# Antibody mutations against a Stenotrophomonas DUF2188 domain-containing protein

Target, the DUF2188 domain-containing protein: MLIRVQNEQRHWRVLHPQKTETVSFHEGTAAFDFADALARDLHARTGQACAVRVETPDSYVDTVRYG

Starting antibody Fv, numbered sequentially along each chain: VH: EVQLVQSGAEVKKPGESLKISCKGSGYSFTDSWIGWVRQMPGKGLEWMGIIYPDDSHTRYSPSFQGQVTISADKSITTAYLQWSSLKASDTAMYYCARRSSLSSGWKFDLWGQGTLVTVSS VL: DIVMTQTPLSSPVTLGQPASISCRSSQSLVYYDGYSFLSWLQQRPGQPPRLLIYEASNRYSGVPDRFSGSGAGTDFTLKISRVEAEDVGVYYCMQALPFSPTFGGGTKVEIK

Predicted complex (target, then binder):
């Protein structure tokens, strides 16, 4: 399962792999912390591998992985 | 029964070290987070930091980063808050609280009774 | 940090009358499925905090139904429909970000 963190204009958003809604933050550190906590909780609940990817328009960085 | 039990009140002098404890019982200690909250006399609540006892992943409020150490020993279902050198301004009530998982709504649903720390000459 | 602004500072209330406490966040607290990660805590005199409401409107187990939470986004309200003597204490809103929760300044509810 892949949780994606994007900067969109003046906000950071977190995309859940199984939801259509996004969660937005003013600061990228808050967005990453939320995504990290979400990945931990999803892995604990489902047993599936969960990862967080931080994306820019042209690139990405894989950050944390659980499982 | 499900509870968090904190260590007893402390009276210390400036410059002394201190480690207070928060013991969880009646639930799976490694499936939840433990946070620490300070309440200075007559004041509101202040977030200090949080730990996931299973892997000791720890995050601090910026105001407390470098001021305290949060740790856990999952083999005895206990979390700790620790100072290397107390100041008089550390005089406060300290609470531990359990945070549920996201599937349970990320709520702080269980609170310790508090540990009063008094630091004075 | 997300700033939580809580009003009023003090709410003296006649026994059996309603009370209403407001909380405003410096940014939206809405997350997946449309609810907000906002909690209400009660601290009775000399006691630890106790959870009343989570996700803005979900009453925690064992909390009387005279307590209700409402709001979304940045503006939230806790209501006590009929204040009882046991409701005296300080009420805090709290945004529940996983690593950076922040608290409102508290509202003291007292019987007048």
């Amino acid at each position: 399962m892949l949780i994606r963190v994007q900067n969109e204009q003046r906000h950071w958003r977190v995309l859940h792999p199984q939801k259509t809604e996004t969660v937005s933050f003013h600061e990228g550190t808050a967005a990453f912390d939320f995504a990290d906590a979400l990945a931990r909780d999803l892995h604990a609940r489902t047993g599936q591998a969960c990862a967080v990817r931080v994306e820019t328009p042209d690139s990405y960085v894989d950050t944390v992985r659980y499982g | 029964e499900v509870q968090l039990v904190q260590s007893g009140a402390e009276v210390k002098k400036p410059g002394e070290s201190l480690k207070i404890s928060c013991k969880g019982s009646g639930y799976s200690f490694t499936d939840s987070w433990i946070g620490w909250v300070r309440q200075m006399p007559g004041k509101g609540l202040e977030w200090m930091g949080i730990i996931y006892p299973d892997d000791s992943h720890t995050r601090y409020s910026p105001s407390f980063q470098g001021q305290v150490t949060i740790s856990a020993d999952k083999s005895i279902t206990t979390a700790y808050l620790q100072w290397s050198s107390l100041k008089a301004s550390d005089t406060a009530m300290y609470y531990c609280a359990r945070r549920s998982s996201l599937s349970s709504g990320w709520k702080f649903d269980l609170w310790g009774q508090g540990t009063l720390v008094t630091v004075s000459s | 940090d997300i700033v939580m602004t809580q009003t009023p500072l003090s709410s003296p209330v006649t026994l059996g009358q309603p009370a209403s406490i407001s909380c405003r966040s410096s940014q939206s607290l809405v997350y997946y499925d449309g609810y907000s990660f906002l909690s209400w805590l009660q601290q009775r005199p000399g006691q630890p905090p106790r959870l009343l409401i989570y996700e803005a409107s979900n009453r925690y187990s064992g909390v009387p139904d005279r307590f209700s939470g409402s709001g979304a986004g940045t503006d939230f309200t806790l209501k006590i429909s009929r204040v009882e003597a046991e409701d005296v204490g300080v009420y805090y809103c709290m945004q529940a970000l996983p690593f950076s929760p922040t608290f409102g300044g508290g509202t003291k509810v007292e019987i007048k």

All structures and binding outcomes here are computed predictions, not measurements.

## The CDR3 loops and CDR-H2

Q: The starting design is the first template, and its light S100 grazes target D33. Does S to P at position 100 improve or worsen binding?

A: Neither; it is predicted to be neutral, so the template stays. Proline makes no steady contact, and gains and losses elsewhere may cancel.

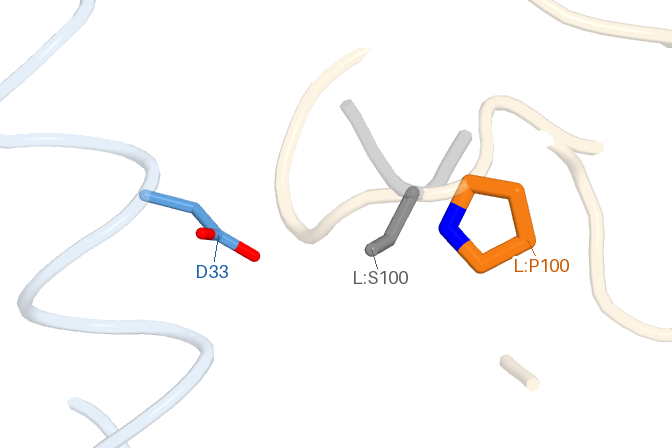
Light S to P at position 100 near target D33, with the old side chain gray, the new one orange and the target blue. Here and below, any dashes link polar atoms that lie close in one sampled model; some don't hold up in repeat predictions, and the text doesn't count them.

Q: Heavy R59 in CDR-H2 forms salt bridges with target D33 and D36. Is binding diminished by R to S at position 59?

A: No, predicted binding is undiminished. Serine loses both bridges, which suggests they add little.

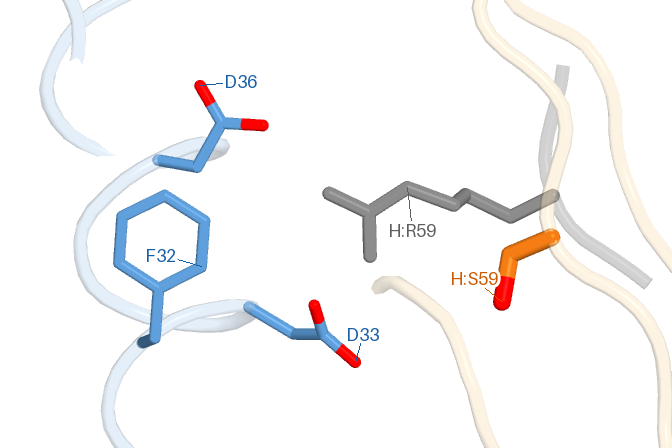
Heavy R to S at position 59, with target F32, D33 and D36.

Q: Heavy S103 in CDR-H3 just reaches target R45. What's the verdict on S to W at position 103?

A: Indifferent: no real change is predicted. Tryptophan rests against R45, apparently to little benefit.

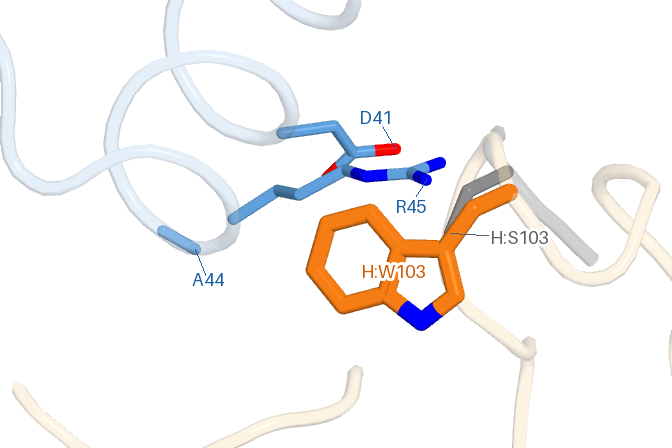
Heavy S to W at position 103, with target D41, A44 and R45.

Q: Light L97 in CDR-L3 lies against F25 on a target strand. Does L to V at position 97 help or hurt?

A: Neither, in the model. Valine still meets F25, so a smaller hydrophobic side chain seems sufficient.

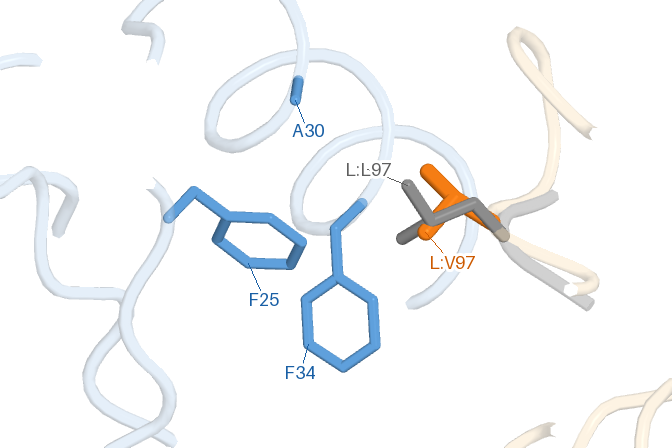
Light L to V at position 97, with target F25, A30 and F34.

Q: Heavy H57 in CDR-H2 leans on target R40 and hydrogen bonds to it. Does H to E at position 57 diminish binding?

A: No, it is expected to hold. Glutamate stays against R40 without the hydrogen bond, and forms no salt bridge despite its charge.

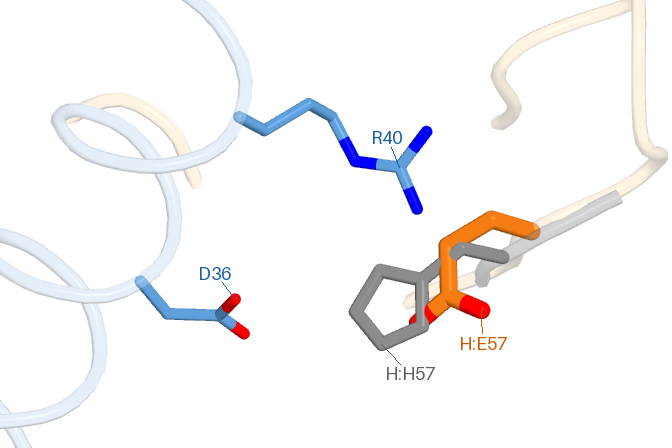
Heavy H to E at position 57, with target D36 and R40.

Q: Light F99 in CDR-L3 covers D33, D36 and A37 on the target helix. What's the verdict on F to L at position 99?

A: Favorable: much stronger predicted binding, and this mutant becomes the template. Leucine touches only target D33, while heavy W106 gains packing against target L38 and D41. Heavy H57 loses its hydrogen bond, and heavy R59 its bridge to target D36. Removing the bulky ring may let the helix settle better against CDR-H3.

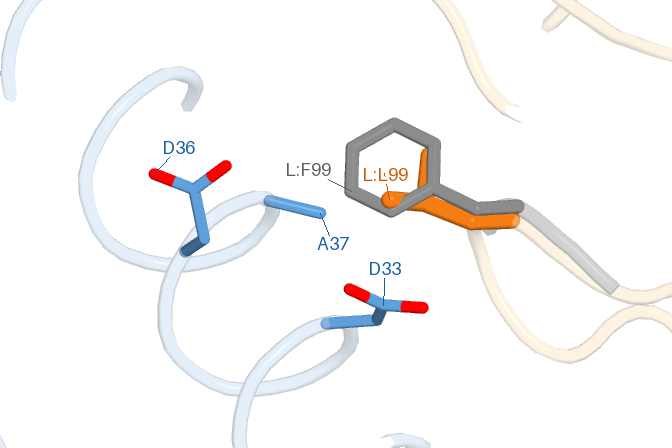
Light F to L at position 99, with target D33, D36 and A37.

## The light chain at the target's loop and strand

Q: Light D33 in CDR-L1 packs and forms a salt bridge with target K19. It also has a backbone hydrogen bond with target E21, whose like charge is close. Does D to E at position 33 improve or worsen binding?

A: Neither; the prediction is neutral. Glutamate keeps the bridge and the hydrogen bond, so either acid appears to fit.

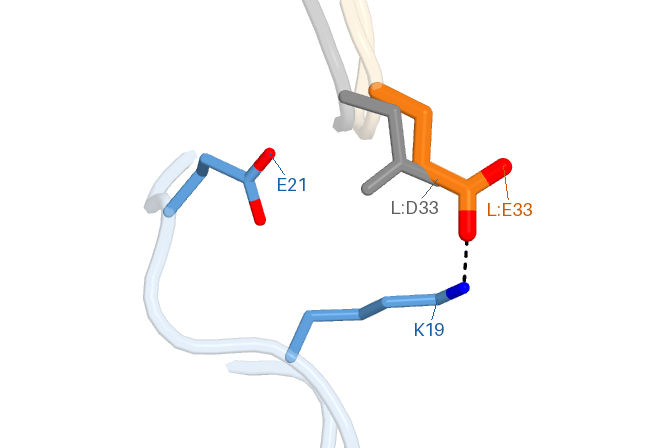
Light D to E at position 33, with target K19 and E21.

Q: Light L97 now contacts target F25 and F34. Is binding diminished by L to I at position 97?

A: No, modelled binding is about the same. Isoleucine only brushes F25, suggesting that close packing here is dispensable.

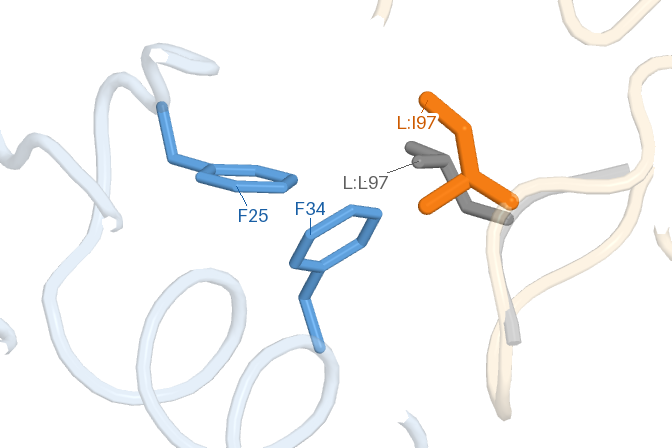
Light L to I at position 97, with target F25 and F34.

Q: Light D33 pairs with target K19, beside E21. What's the verdict on D to T at position 33?

A: Unfavorable: weaker predicted binding. Threonine loses K19 and scarcely reaches E21. Since glutamate is tolerated, the cost probably comes from losing the charge, the backbone hydrogen bond or both.

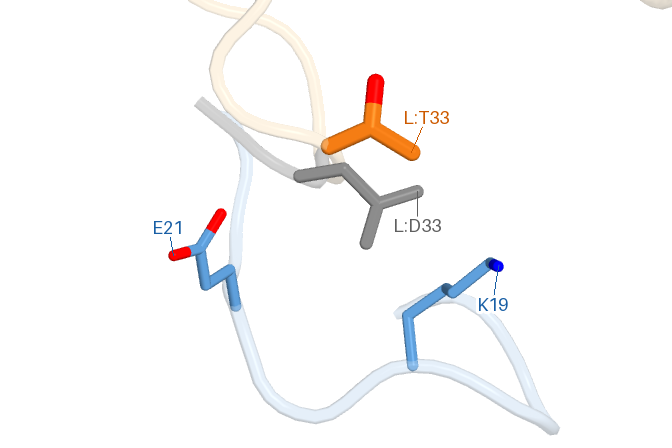
Light D to T at position 33, with target K19 and E21.

## CDR-H2 and the CDR1 loops

Q: Heavy D55 in CDR-H2 forms a salt bridge with R40 on the target helix. Does D to S at position 55 improve or worsen binding?

A: It worsens predicted binding greatly. The mutant cannot be placed reliably on the target, so its contacts are unknown, but an uncharged serine cannot supply the bridge.

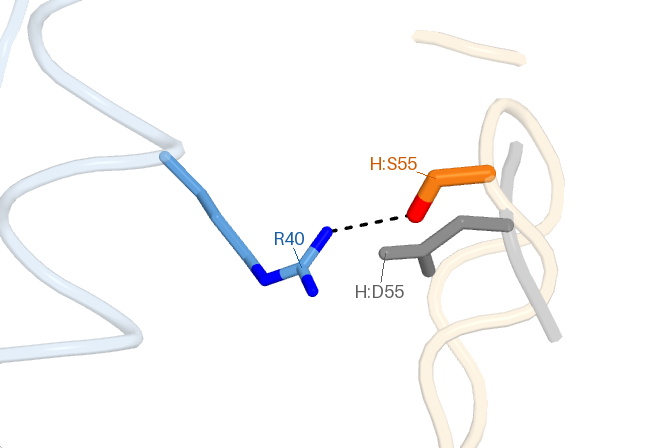
Heavy D to S at position 55, with target R40.

Q: Heavy H57 rests against target R40. Is binding diminished by H to Y at position 57?

A: Yes, sharply, according to the prediction. Tyrosine keeps that contact and adds a hydrogen bond to target D36, so the contacts do not explain the loss. Given the earlier tolerance of glutamate, the larger ring may fit poorly.

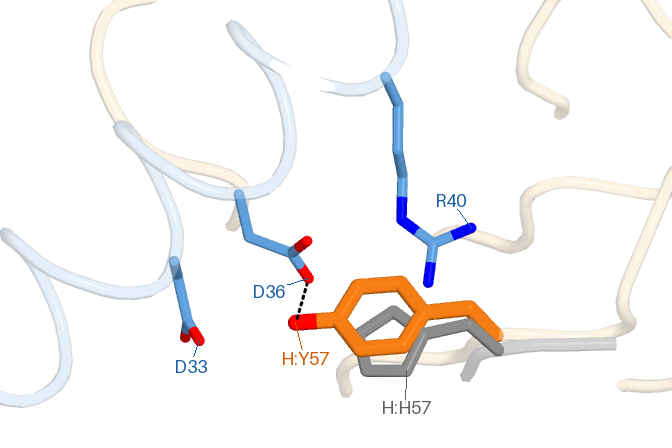
Heavy H to Y at position 57, with target D33, D36 and R40.

Q: Light Y32 in CDR-L1 nestles among target H16, K19, E21, T22, V23 and F34, and hydrogen bonds to the backbone of V14 and H16. What's the verdict on Y to R at position 32?

A: Unfavorable: binding is expected to weaken. Arginine gives up those contacts and brings a positive charge near target K19. Lost packing and repulsion probably both contribute.

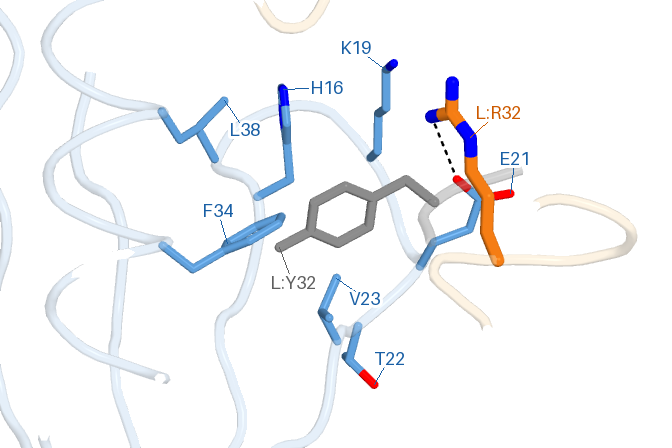
Light Y to R at position 32, with target H16, K19, E21, V23 and F34.

Q: Heavy D55 pairs with target R40. Does D to K at position 55 help or hurt?

A: It hurts predicted binding greatly. Lysine finds no steady contact, and a regained hydrogen bond from heavy H57 to target R40 does not compensate. Together with the serine mutant, this points to a need for negative charge here.

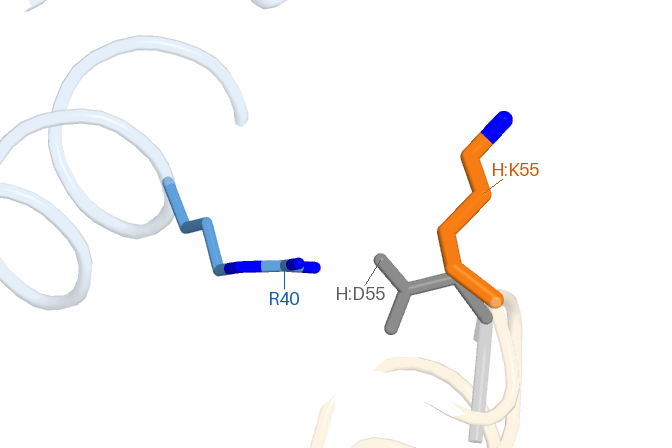
Heavy D to K at position 55, with target R40.

Q: Heavy D31 in CDR-H1 skims target A44. Is binding diminished by D to E at position 31?

A: No, it is undiminished in the model. Glutamate touches A44 just as lightly, as might be expected at the rim of an interface.

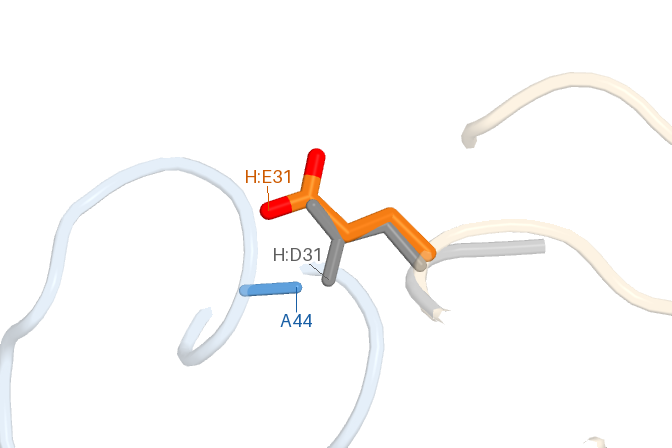
Heavy D to E at position 31, with target A44.

## Around target D33 and F34

Q: Light P98 in CDR-L3 sits against F34 and A37 on the target helix. What's the verdict on P to A at position 98?

A: Favorable: much stronger predicted binding. This mutant, which retains light L99, becomes the template. Alanine only grazes target F25. Light Y32 gains target L38, while heavy W106 loses its contacts with target L38 and D41. These shifts do not readily explain the gain, though removing proline's backbone constraint may allow a better overall fit.

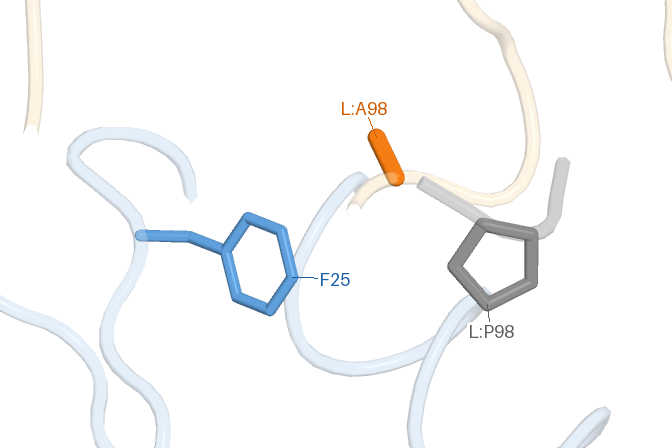
Light P to A at position 98, with target F25 and the old binder laid onto the new pose.

Q: Heavy R59 now packs and forms a salt bridge with target D33. Does R to H at position 59 improve or worsen binding?

A: Neither; computed binding holds level. Histidine lies against target D33 and hydrogen bonds to it, again suggesting that arginine is optional. Elsewhere, light D33 loses its bridge to target K19.

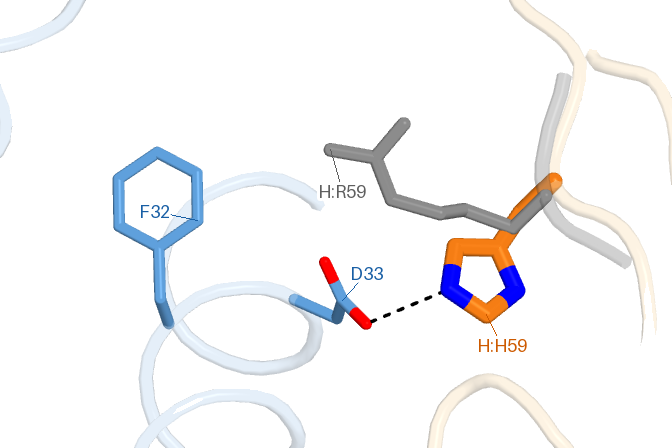
Heavy R to H at position 59, with target F32 and D33.

Q: Light Y32 lies between the target's loop, strand and helix, hydrogen bonding to the backbone of V14. Is binding diminished by Y to F at position 32?

A: No, it is predicted to be about the same. Phenylalanine loses the hydrogen bond but keeps the packing and extends it to V14, so the ring seems to matter more than the hydroxyl. The bridge from light D33 to target K19 disappears here too.

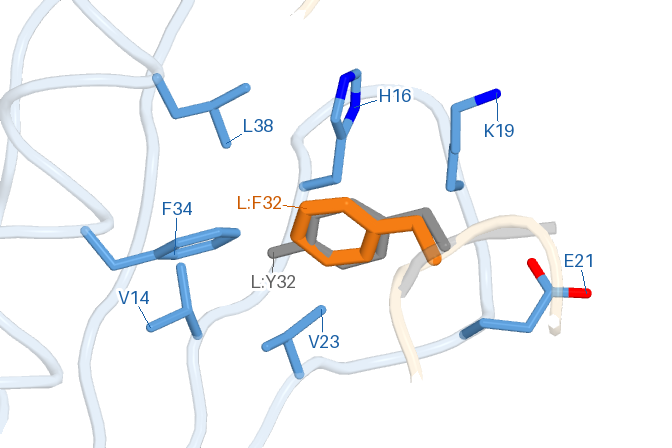
Light Y to F at position 32, with target V14, H16, K19, E21, V23, F34 and L38.

## The whole interface

The best design carries two light chain mutations, P to A at position 98 and F to L at position 99. It is predicted to bind far better than the start, and its interface is modelled with confidence.

Its sequence: VH: EVQLVQSGAEVKKPGESLKISCKGSGYSFTDSWIGWVRQMPGKGLEWMGIIYPDDSHTRYSPSFQGQVTISADKSITTAYLQWSSLKASDTAMYYCARRSSLSSGWKFDLWGQGTLVTVSS VL: DIVMTQTPLSSPVTLGQPASISCRSSQSLVYYDGYSFLSWLQQRPGQPPRLLIYEASNRYSGVPDRFSGSGAGTDFTLKISRVEAEDVGVYYCMQALALSPTFGGGTKVEIK

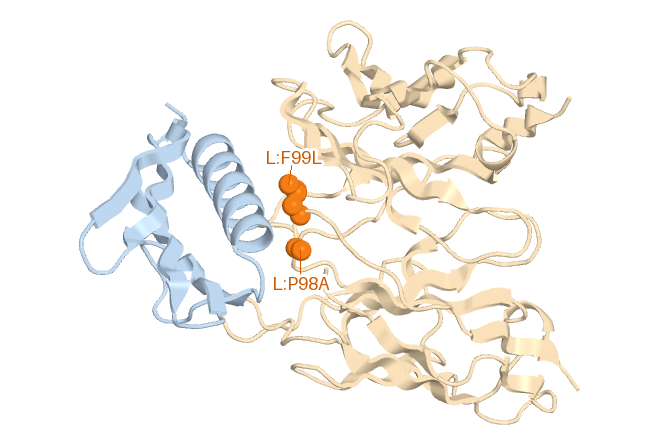
The final complex, with the target pale blue, the binder pale orange and the side chains that differ from the start as orange spheres.

The predictions favor two anchors: an acid at heavy 55 facing target R40, and an aromatic ring at light 32 among target H16, V23 and F34. They also favor an acid over threonine at light 33, although its bridge to target K19 can lapse without an evident penalty. In CDR-L3 they prefer alanine at light 98 and leucine at light 99, even though both touch less of the helix than the residues they replace.

Heavy W33, L102 and W106 add hydrophobic packing along the helix, but no mutation tests them. Heavy 31, 59 and 103 and light 97 and 100 tolerate the substitutions tried. The predictions argue against removing or reversing the charge at heavy 55, and against tyrosine at heavy 57 or arginine at light 32.